The target is a TolC family protein from Rhodocytophaga.

Target sequence: MPPSLKSFINSCLFLCLFIVQACTSDVEETQVLEAAQAYARQNSDIAVNIQAESILEDYARVKVTPKNPGEADEALMYLKKVKGRWEGISLGTGFSPEDYEKLGIPEKIR

Starting nanobody, numbered sequentially along the chain: QVQLVESGGGSVQAGGSLRLSCAASGYTDSIRVMGWFRQAPGKEREGVAALNSGGNPTYYADSVKGRFTVSLDNAKNTVYLQMNSLKPEDTALYYCAAGKRKGLLRLRADDMDYWGQGTQVTVSA

Computed backbone of the complex, before any changes:
Amino acid sequence: MPPSLKSFINSCLFLCLFIVQACTSDVEETQVLEAAQAYARQNSDIAVNIQAESILEDYARVKVTPKNPGEADEALMYLKKVKGRWEGISLGTGFSPEDYEKLGIPEKIR
Amino acid sequence: QVQLVESGGGSVQAGGSLRLSCAASGYTDSIRVMGWFRQAPGKEREGVAALNSGGNPTYYADSVKGRFTVSLDNAKNTVYLQMNSLKPEDTALYYCAAGKRKGLLRLRADDMDYWGQGTQVTVSA
């Protein structure tokens, strides 16, 4: 195999890895936001906006704000990936150290 | 009907800790939110901390974040408020309350359906 062809093949492999990584990140954020919307409907009666803030391994944090200002406080939602699916695990305006430990939330994403 | 009975109030010096208990009895299946309010003399009643029926915390007032922890013992139908690093400003009559509506990411007295009689917490300098 000529050296120029071998170098070209390696470059294509790197480019494909970047494309796959970007698509995987967009898909995972979309899955997190879909799960967050479902959890918010189950656990709150107010209309909210949801913004992804962090995804770390099998945990995610999203910001939850009321669509109508003053209707509620700004809140955080934590989600966990269980058997390949994202599920909400908590939604609240604040959490104590004991709350974080009980929920198993990694320190980097608190 | 639901009855709420608070206990665990008392006097403590600043920096101390207290744990309040609220035992719920009666027809509790309809309860979606339980939590704590407080009222100091001459002030409006304010929401302190709350959790949903699954025992997940949903609210803490800014003045208590990091110091207070609300928790649920489902087997006893009892909600606790662990109060650490107490300040004289925490002096108040503390009320347990419960509501039938889902958690609203707010804690307002008008959203609650049942109330306890209150337990006094006094924090001296």

All the structures and outcomes we discuss are computed rather than measured, so real binding may differ.

## Variant 1: T58F

We begin in the nanobody's CDR2 with T58F, using the starting design as our template. T58 hydrogen-bonds, backbone to backbone, with the target's T93.

Predicted binding is weaker. The model cannot place this variant reliably, so we have no new contacts to inspect. Phenylalanine keeps the same backbone groups, which suggests that its ring may fit poorly in this setting.

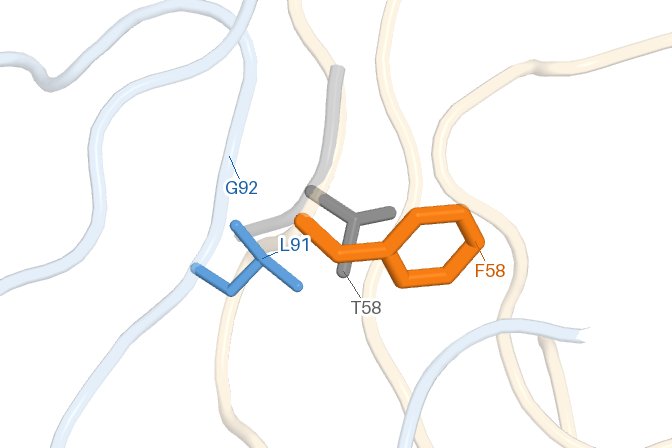
T58F near L91 and G92, with the old side chain in gray, the new one in orange and target residues in blue. Each close-up shows one of several predicted models, with close polar atoms joined by dashes; the text goes by what most predictions agree on, which may be fewer bonds.

## Variant 2: L105P

Now to CDR3, with L105P. The leucine rests against the target's A75 and L91, while its backbone hydrogen-bonds with that of D73.

The mutation is computed to be unfavorable, and no dependable binding arrangement emerges. Proline has no amide hydrogen and restricts backbone geometry, either of which could upset the pairing with D73.

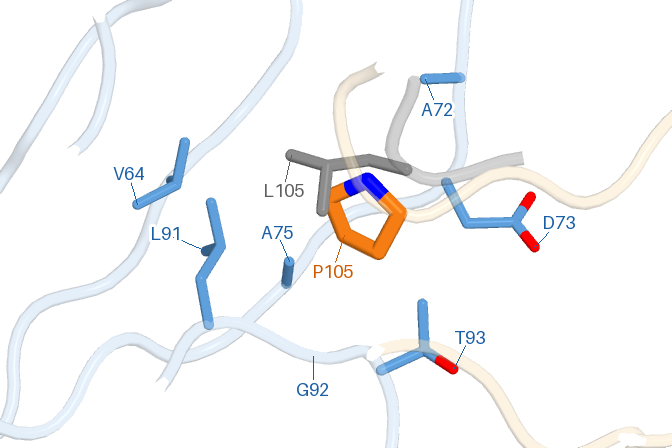
L105P among target residues including D73, A75 and L91.

## Variant 3: L105Q

L105Q replaces the same leucine, which lies against target A75 and L91 and pairs with the D73 backbone.

This variant outperforms the template in silico and takes its place. Glutamine preserves those contacts and adds a hydrogen bond to target S44. Nearby, the salt bridge to target D45 passes from the nanobody's K102 to its R101, and K102 now hydrogen-bonds to D45 through its backbone. The site probably suits a side chain with a stem for packing and a polar tip.

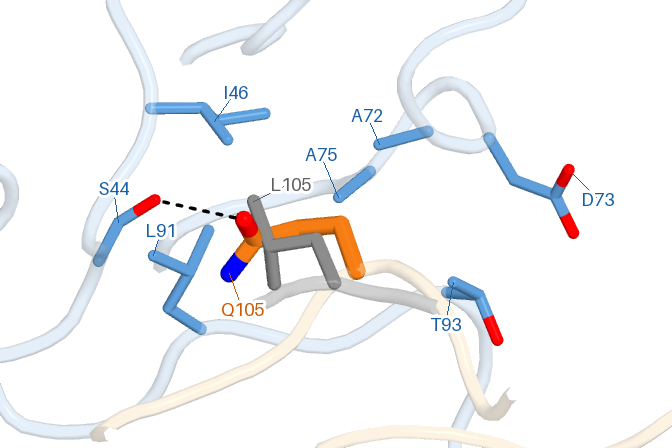
L105Q with target residues including S44, D73, A75 and L91.

## Variant 4: T58F

With Q105 in the template, we return to T58F. The threonine still pairs with the backbone of target T93.

Here the mutation is predicted to destabilize the complex severely. Again the nanobody has no trustworthy position, so the change in CDR3 does not appear to have helped accommodate the ring.

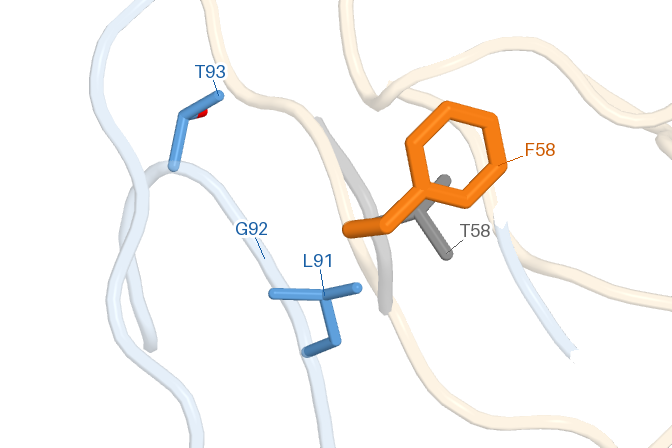
T58F laid onto the earlier design's pose, beside target L91, G92 and T93.

## Variant 5: R108H

Next comes R108H in CDR3, where the arginine donates a hydrogen bond to the backbone of target G70.

The variant underperforms badly in silico, and its placement is uncertain. Histidine is shorter and usually neutral, so it may be unable to reach that carbonyl.

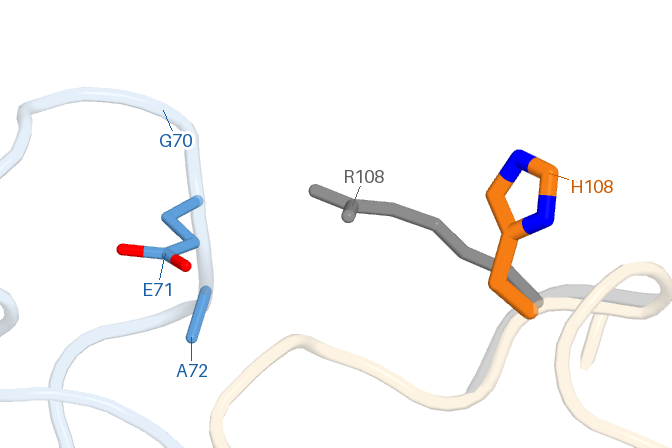
R108H superimposed on the earlier design's pose, near target G70, E71 and A72.

## Variant 6: R108S

R108S puts a small hydroxyl side chain in place of the same arginine, the partner of target G70.

Predicted binding is much weaker, with no reliable model of the complex. Serine and histidine can both form hydrogen bonds, so the likely requirement is arginine's length, its charge, or both.

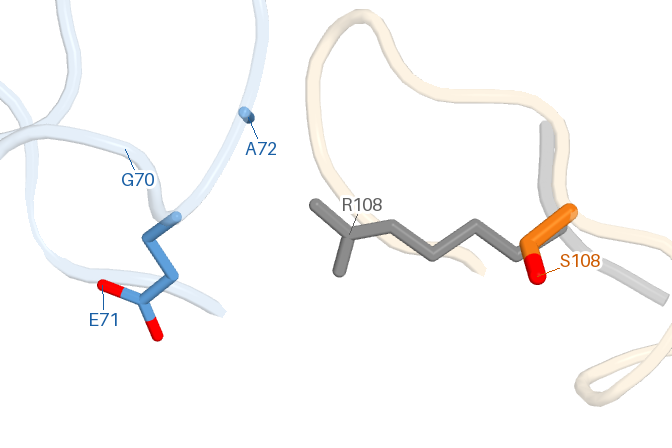
R108S alongside target G70, E71 and A72.

## Variant 7: R106K

R106K keeps a positive charge in CDR3. The arginine hydrogen-bonds to the backbone of target E71 and leans on A72.

Conservative as it looks, the swap is computed to be highly unfavorable, and the model settles on no clear arrangement. Charge alone seems insufficient. Arginine's broad, flat guanidinium group may offer a bonding geometry that lysine cannot copy.

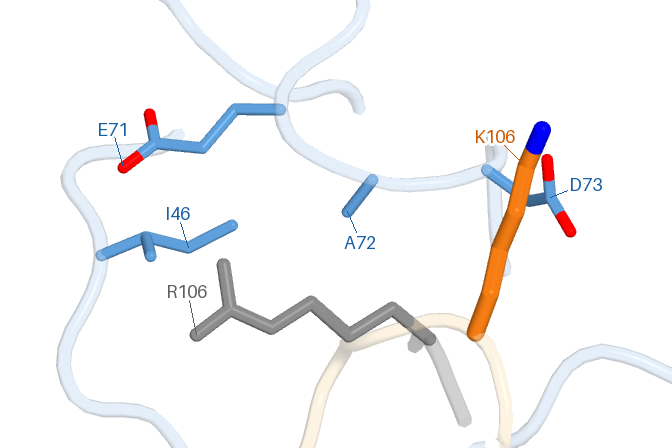
R106K near target I46, E71, A72 and D73.

## Variant 8: G55S

Back in CDR2, G55S adds a side chain to a glycine that only grazes the target's K102.

The modelled interface deteriorates sharply, leaving the nanobody without a well-defined position. So light a contact does not explain this. Perhaps the loop needs a backbone conformation that comes easily only to glycine.

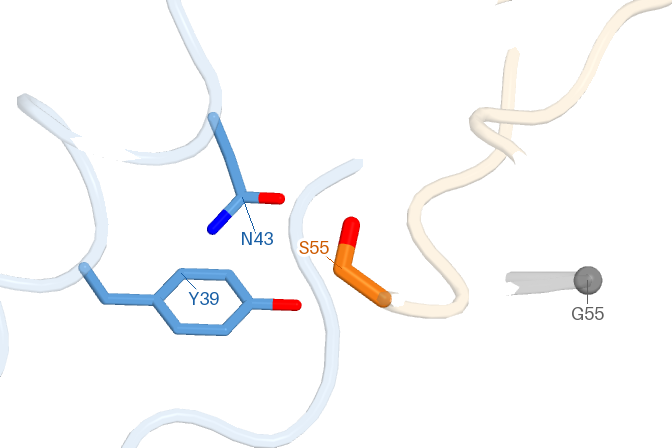
G55S overlaid on the earlier design's pose, with target Y39 and N43.

## Variant 9: R101Y

R101Y changes the CDR3 arginine that forms a salt bridge with target D45.

In silico, it underperforms by a wide margin and yields no convincing complex. Tyrosine cannot supply the charge, and its rigid ring may also fit poorly beside this acidic loop residue.

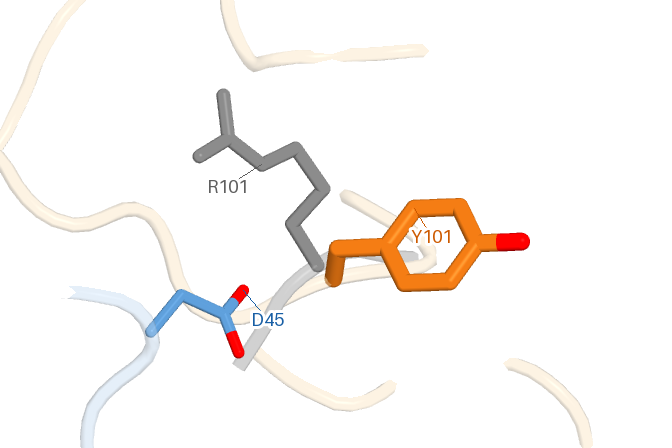
R101Y placed on the earlier design's pose, next to target D45.

## Variant 10: K102R

One residue along, we have K102R. The nanobody's lysine lies along the target from Q42 to D45. Its side chain hydrogen-bonds to the R41 backbone, and its own backbone bonds to D45.

The mutation is predicted to be strongly destabilizing, and the binding arrangement becomes uncertain. Lysine's slender tip may fit this helix end in a way that the wider guanidinium cannot.

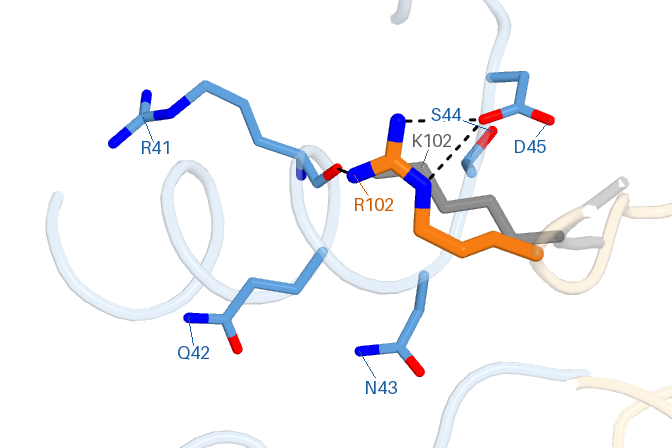
K102R with the target stretch from R41 to D45.

## Variant 11: Y59R

Y59R acts on CDR2, where the tyrosine ring sits against target T93.

Predicted binding is far weaker, and the model offers no placement we can trust. A flexible, charged side chain is probably a poor substitute for a flat packing surface here.

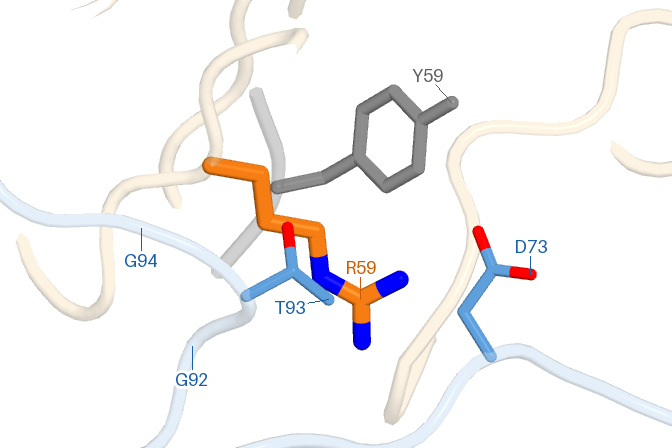
Y59R beside target D73, G92, T93 and G94.

## Variant 12: G103L

G103L introduces a hydrophobic side chain into CDR3, at a glycine that just brushes target N43, S44 and D45.

The modelled interface deteriorates greatly. Leucine makes only a glancing contact with D45, while the neighboring nanobody K102 loses its hydrogen bonds to R41 and D45 and its packing against S44. Glycine probably lets the loop hold that lysine in position.

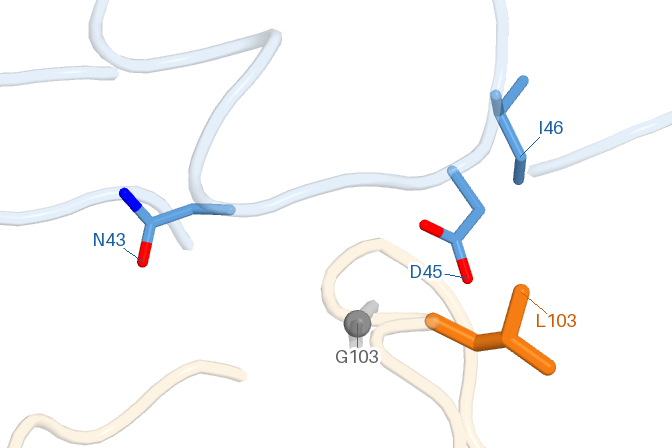
G103L near target N43, D45 and I46.

## Variant 13: T58L

T58L offers an aliphatic replacement for the threonine whose backbone pairs with target T93.

This is computed to be very unfavorable, with no secure placement of the nanobody. As with phenylalanine, a larger side chain may be hard to accommodate in the present CDR2 arrangement.

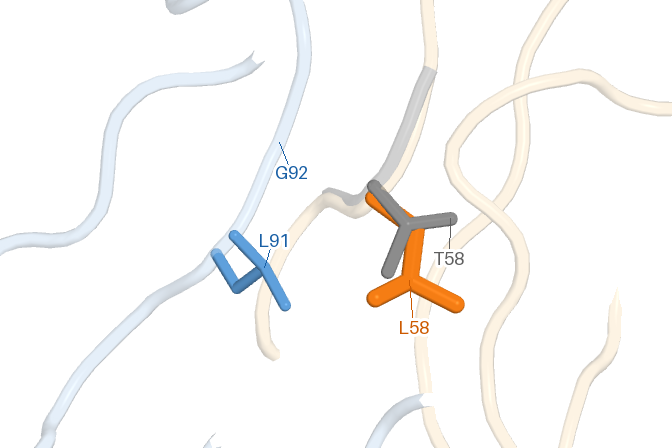
T58L next to target L91 and G92.

## Variant 14: T58K

T58K puts a long, positive side chain at that same backbone contact with target T93.

The variant falls far short of the template in silico, and its position is unresolved. Aromatic, aliphatic and charged replacements have now all fared poorly, which hints at a problem of local fit in this template.

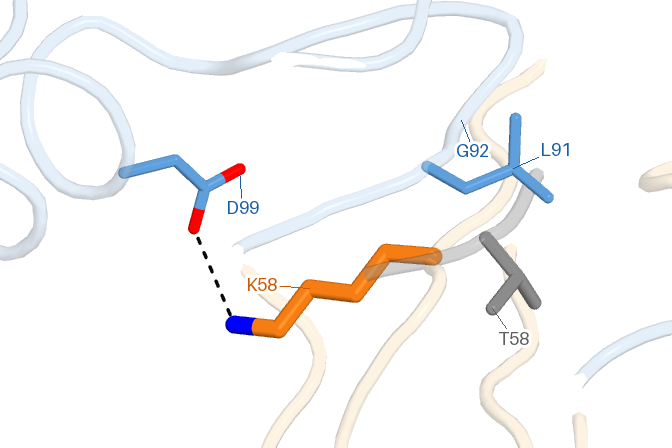
T58K with target L91, G92 and D99.

## Variant 15: P57N

We move next door in CDR2 for P57N. The proline rests against target D99.

Predicted binding is much stronger, and N57 joins Q105 in the template. The asparagine hydrogen-bonds to target Y39, N43 and the backbone of L91, and packs against those same residues. The nanobody's N56 gains hydrogen bonds to Y39 and S90, and its G55 backbone bonds to the target's K102.

There are costs: nanobody T69 loses its hydrogen bond to S96, and nanobody K102 gives up its packing on S44 and its backbone bond to D45. Still, removing proline's constraint while adding an amide probably lets CDR2 settle between the target's helix and strand.

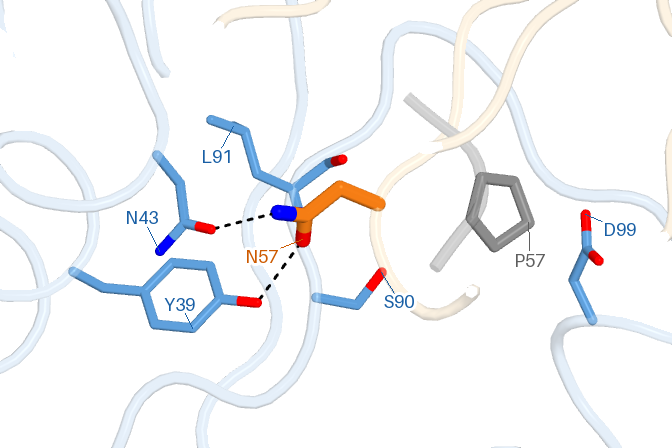
P57N among target Y39, N43, S90, L91 and D99.

## Variant 16: N57T

N57T replaces that asparagine, with its bonds to target Y39, N43 and L91, by another small polar residue.

The change is predicted to destabilize the complex greatly. Threonine retains only the packing against L91. The nanobody's N52 picks up a bond to N43, but G55 loses its bond to target K102, N56 its bond to the I89 backbone, and Q105 its contact with L91. Simply removing proline therefore seems insufficient, and the amide's reach and bonding pattern probably matter.

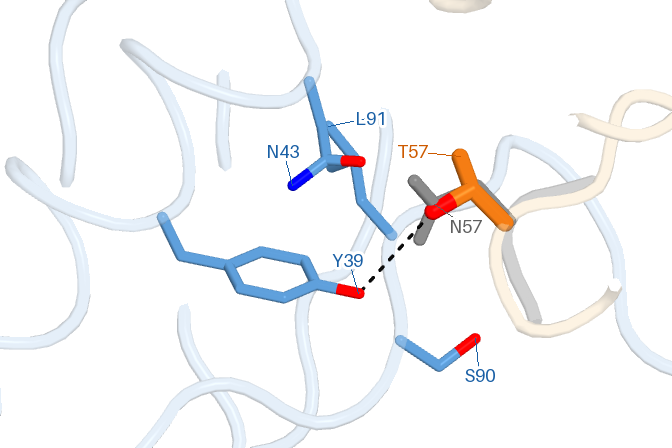
N57T with target Y39, N43, S90 and L91.

## Variant 17: Y59F

Y59F removes just a hydroxyl group. In this template, the tyrosine hydrogen-bonds to target D73 and lies against T93.

The variant underperforms in silico. Phenylalanine still meets T93 and also touches G92, but it cannot make the bond to D73. In CDR3, Q105 loses contact with target L91, and R106 loses a salt bridge with E71. The hydroxyl may help keep the neighboring contacts aligned.

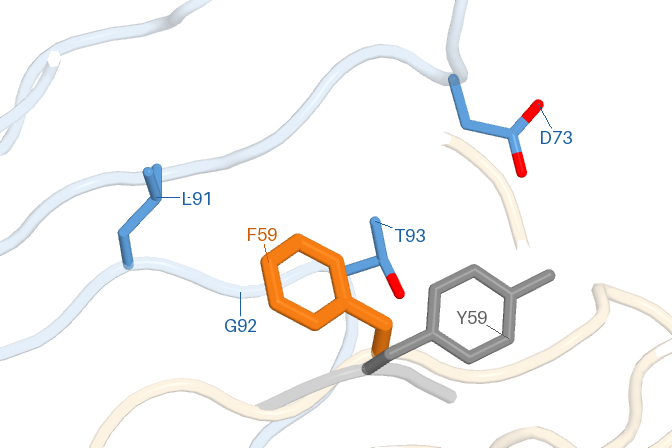
Y59F beside target D73, L91, G92 and T93.

## Variant 18: R106L

R106L puts a nonpolar residue where arginine now forms a salt bridge with target E71 and rests on A72.

Predicted binding becomes far weaker. Leucine finds no lasting contact with the target. The nanobody's L104 gains packing against I46 and A72, and Y59 against G92, but Q105 loses its hydrogen bonds to S44 and D73, and Y59 its bond to D73. Together with the lysine result, this suggests that arginine specifically anchors this stretch of CDR3.

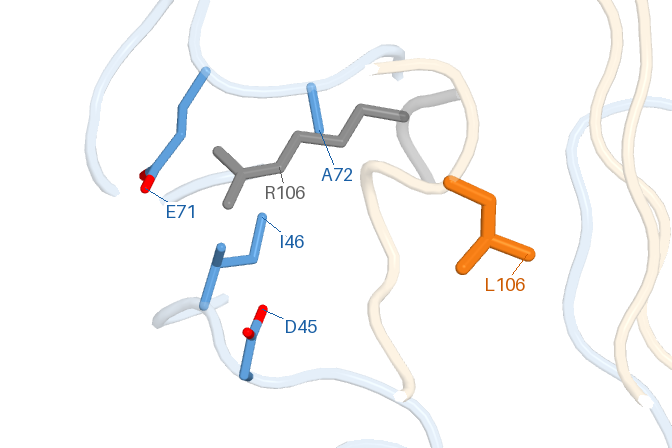
R106L near target D45, I46, E71 and A72.

## Variant 19: T58F

We apply T58F to the template carrying N57 and Q105. Here the threonine pairs with the backbones of target L91 and T93, and hydrogen-bonds to the backbone of G94.

The modelled interface improves greatly, and we keep the mutation. Phenylalanine preserves the backbone pairing and, in place of the G94 bond, packs against target F95 and D99. The nanobody's T69 regains its bond to S96 and R106 adds a salt bridge with D45, although Y59 loses its bond to D73.

Why the reversal? This variant differs from variant 4 only by P57N. That mutation probably reseats CDR2 so that the ring can reach a useful packing surface.

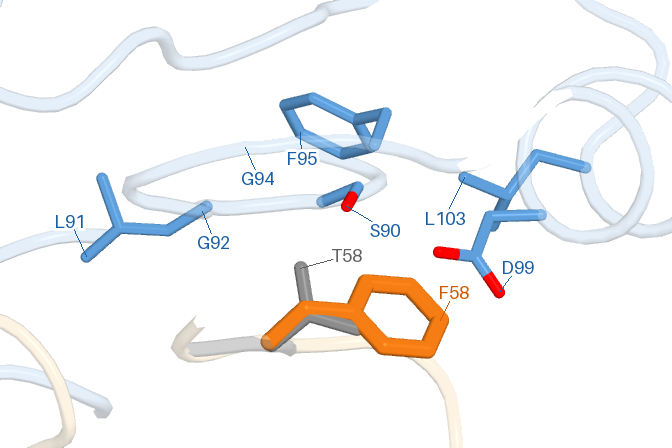
T58F among target residues including L91, G94, F95 and D99.

## What this target wants

The best design overall carries P57N+T58F+L105Q. Its predicted binding is much stronger than that of the starting nanobody, and its interface is modelled with confidence.

Final sequence: QVQLVESGGGSVQAGGSLRLSCAASGYTDSIRVMGWFRQAPGKEREGVAALNSGGNNFYYADSVKGRFTVSLDNAKNTVYLQMNSLKPEDTALYYCAAGKRKGLQRLRADDMDYWGQGTQVTVSA

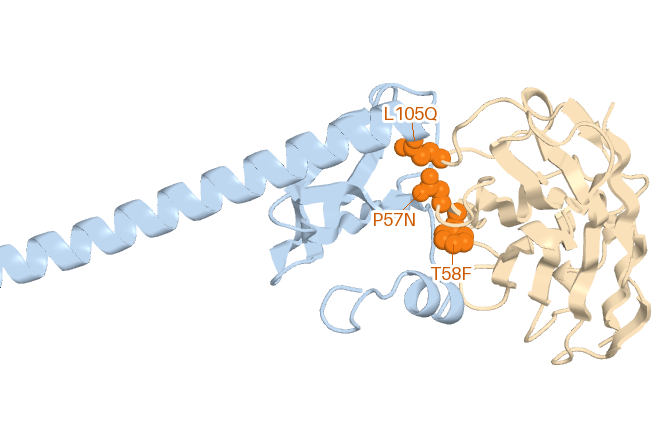
The whole final complex, with the target in pale blue, the nanobody in pale orange and side chains that differ from the start as orange spheres.

The predictions favor a CDR2 that runs along the target from I89 to T93, held by backbone hydrogen bonds. They favor asparagine at nanobody position 57, reaching target Y39 and N43 with support from N56. Once that asparagine is present, they favor phenylalanine at 58, against target F95 and D99. Tyrosine is preferred at 59, although its bond to D73 does not survive in the best design. The framework residues Y60, K65 and T69, never varied here, extend the interface to target T93, S96 and D99.

In CDR3, the predictions favor lysine at 102 for the target's R41 and Q42 backbone, glutamine at 105 for S44 and D73, and arginine at 106 for the acidic D45 and E71. The nanobody's D111 sits near target D45, a possible repulsion that remains untested.

The computed results argue against replacing the glycines at 55 and 103, putting proline at 105, or exchanging lysine and arginine at 102 or 106. They also favor keeping R101 and R108, even though neither shows a steady contact in the best design. Finally, they argue against enlarging position 58 while proline occupies 57, since the side chain this target prefers there depends on its neighbor.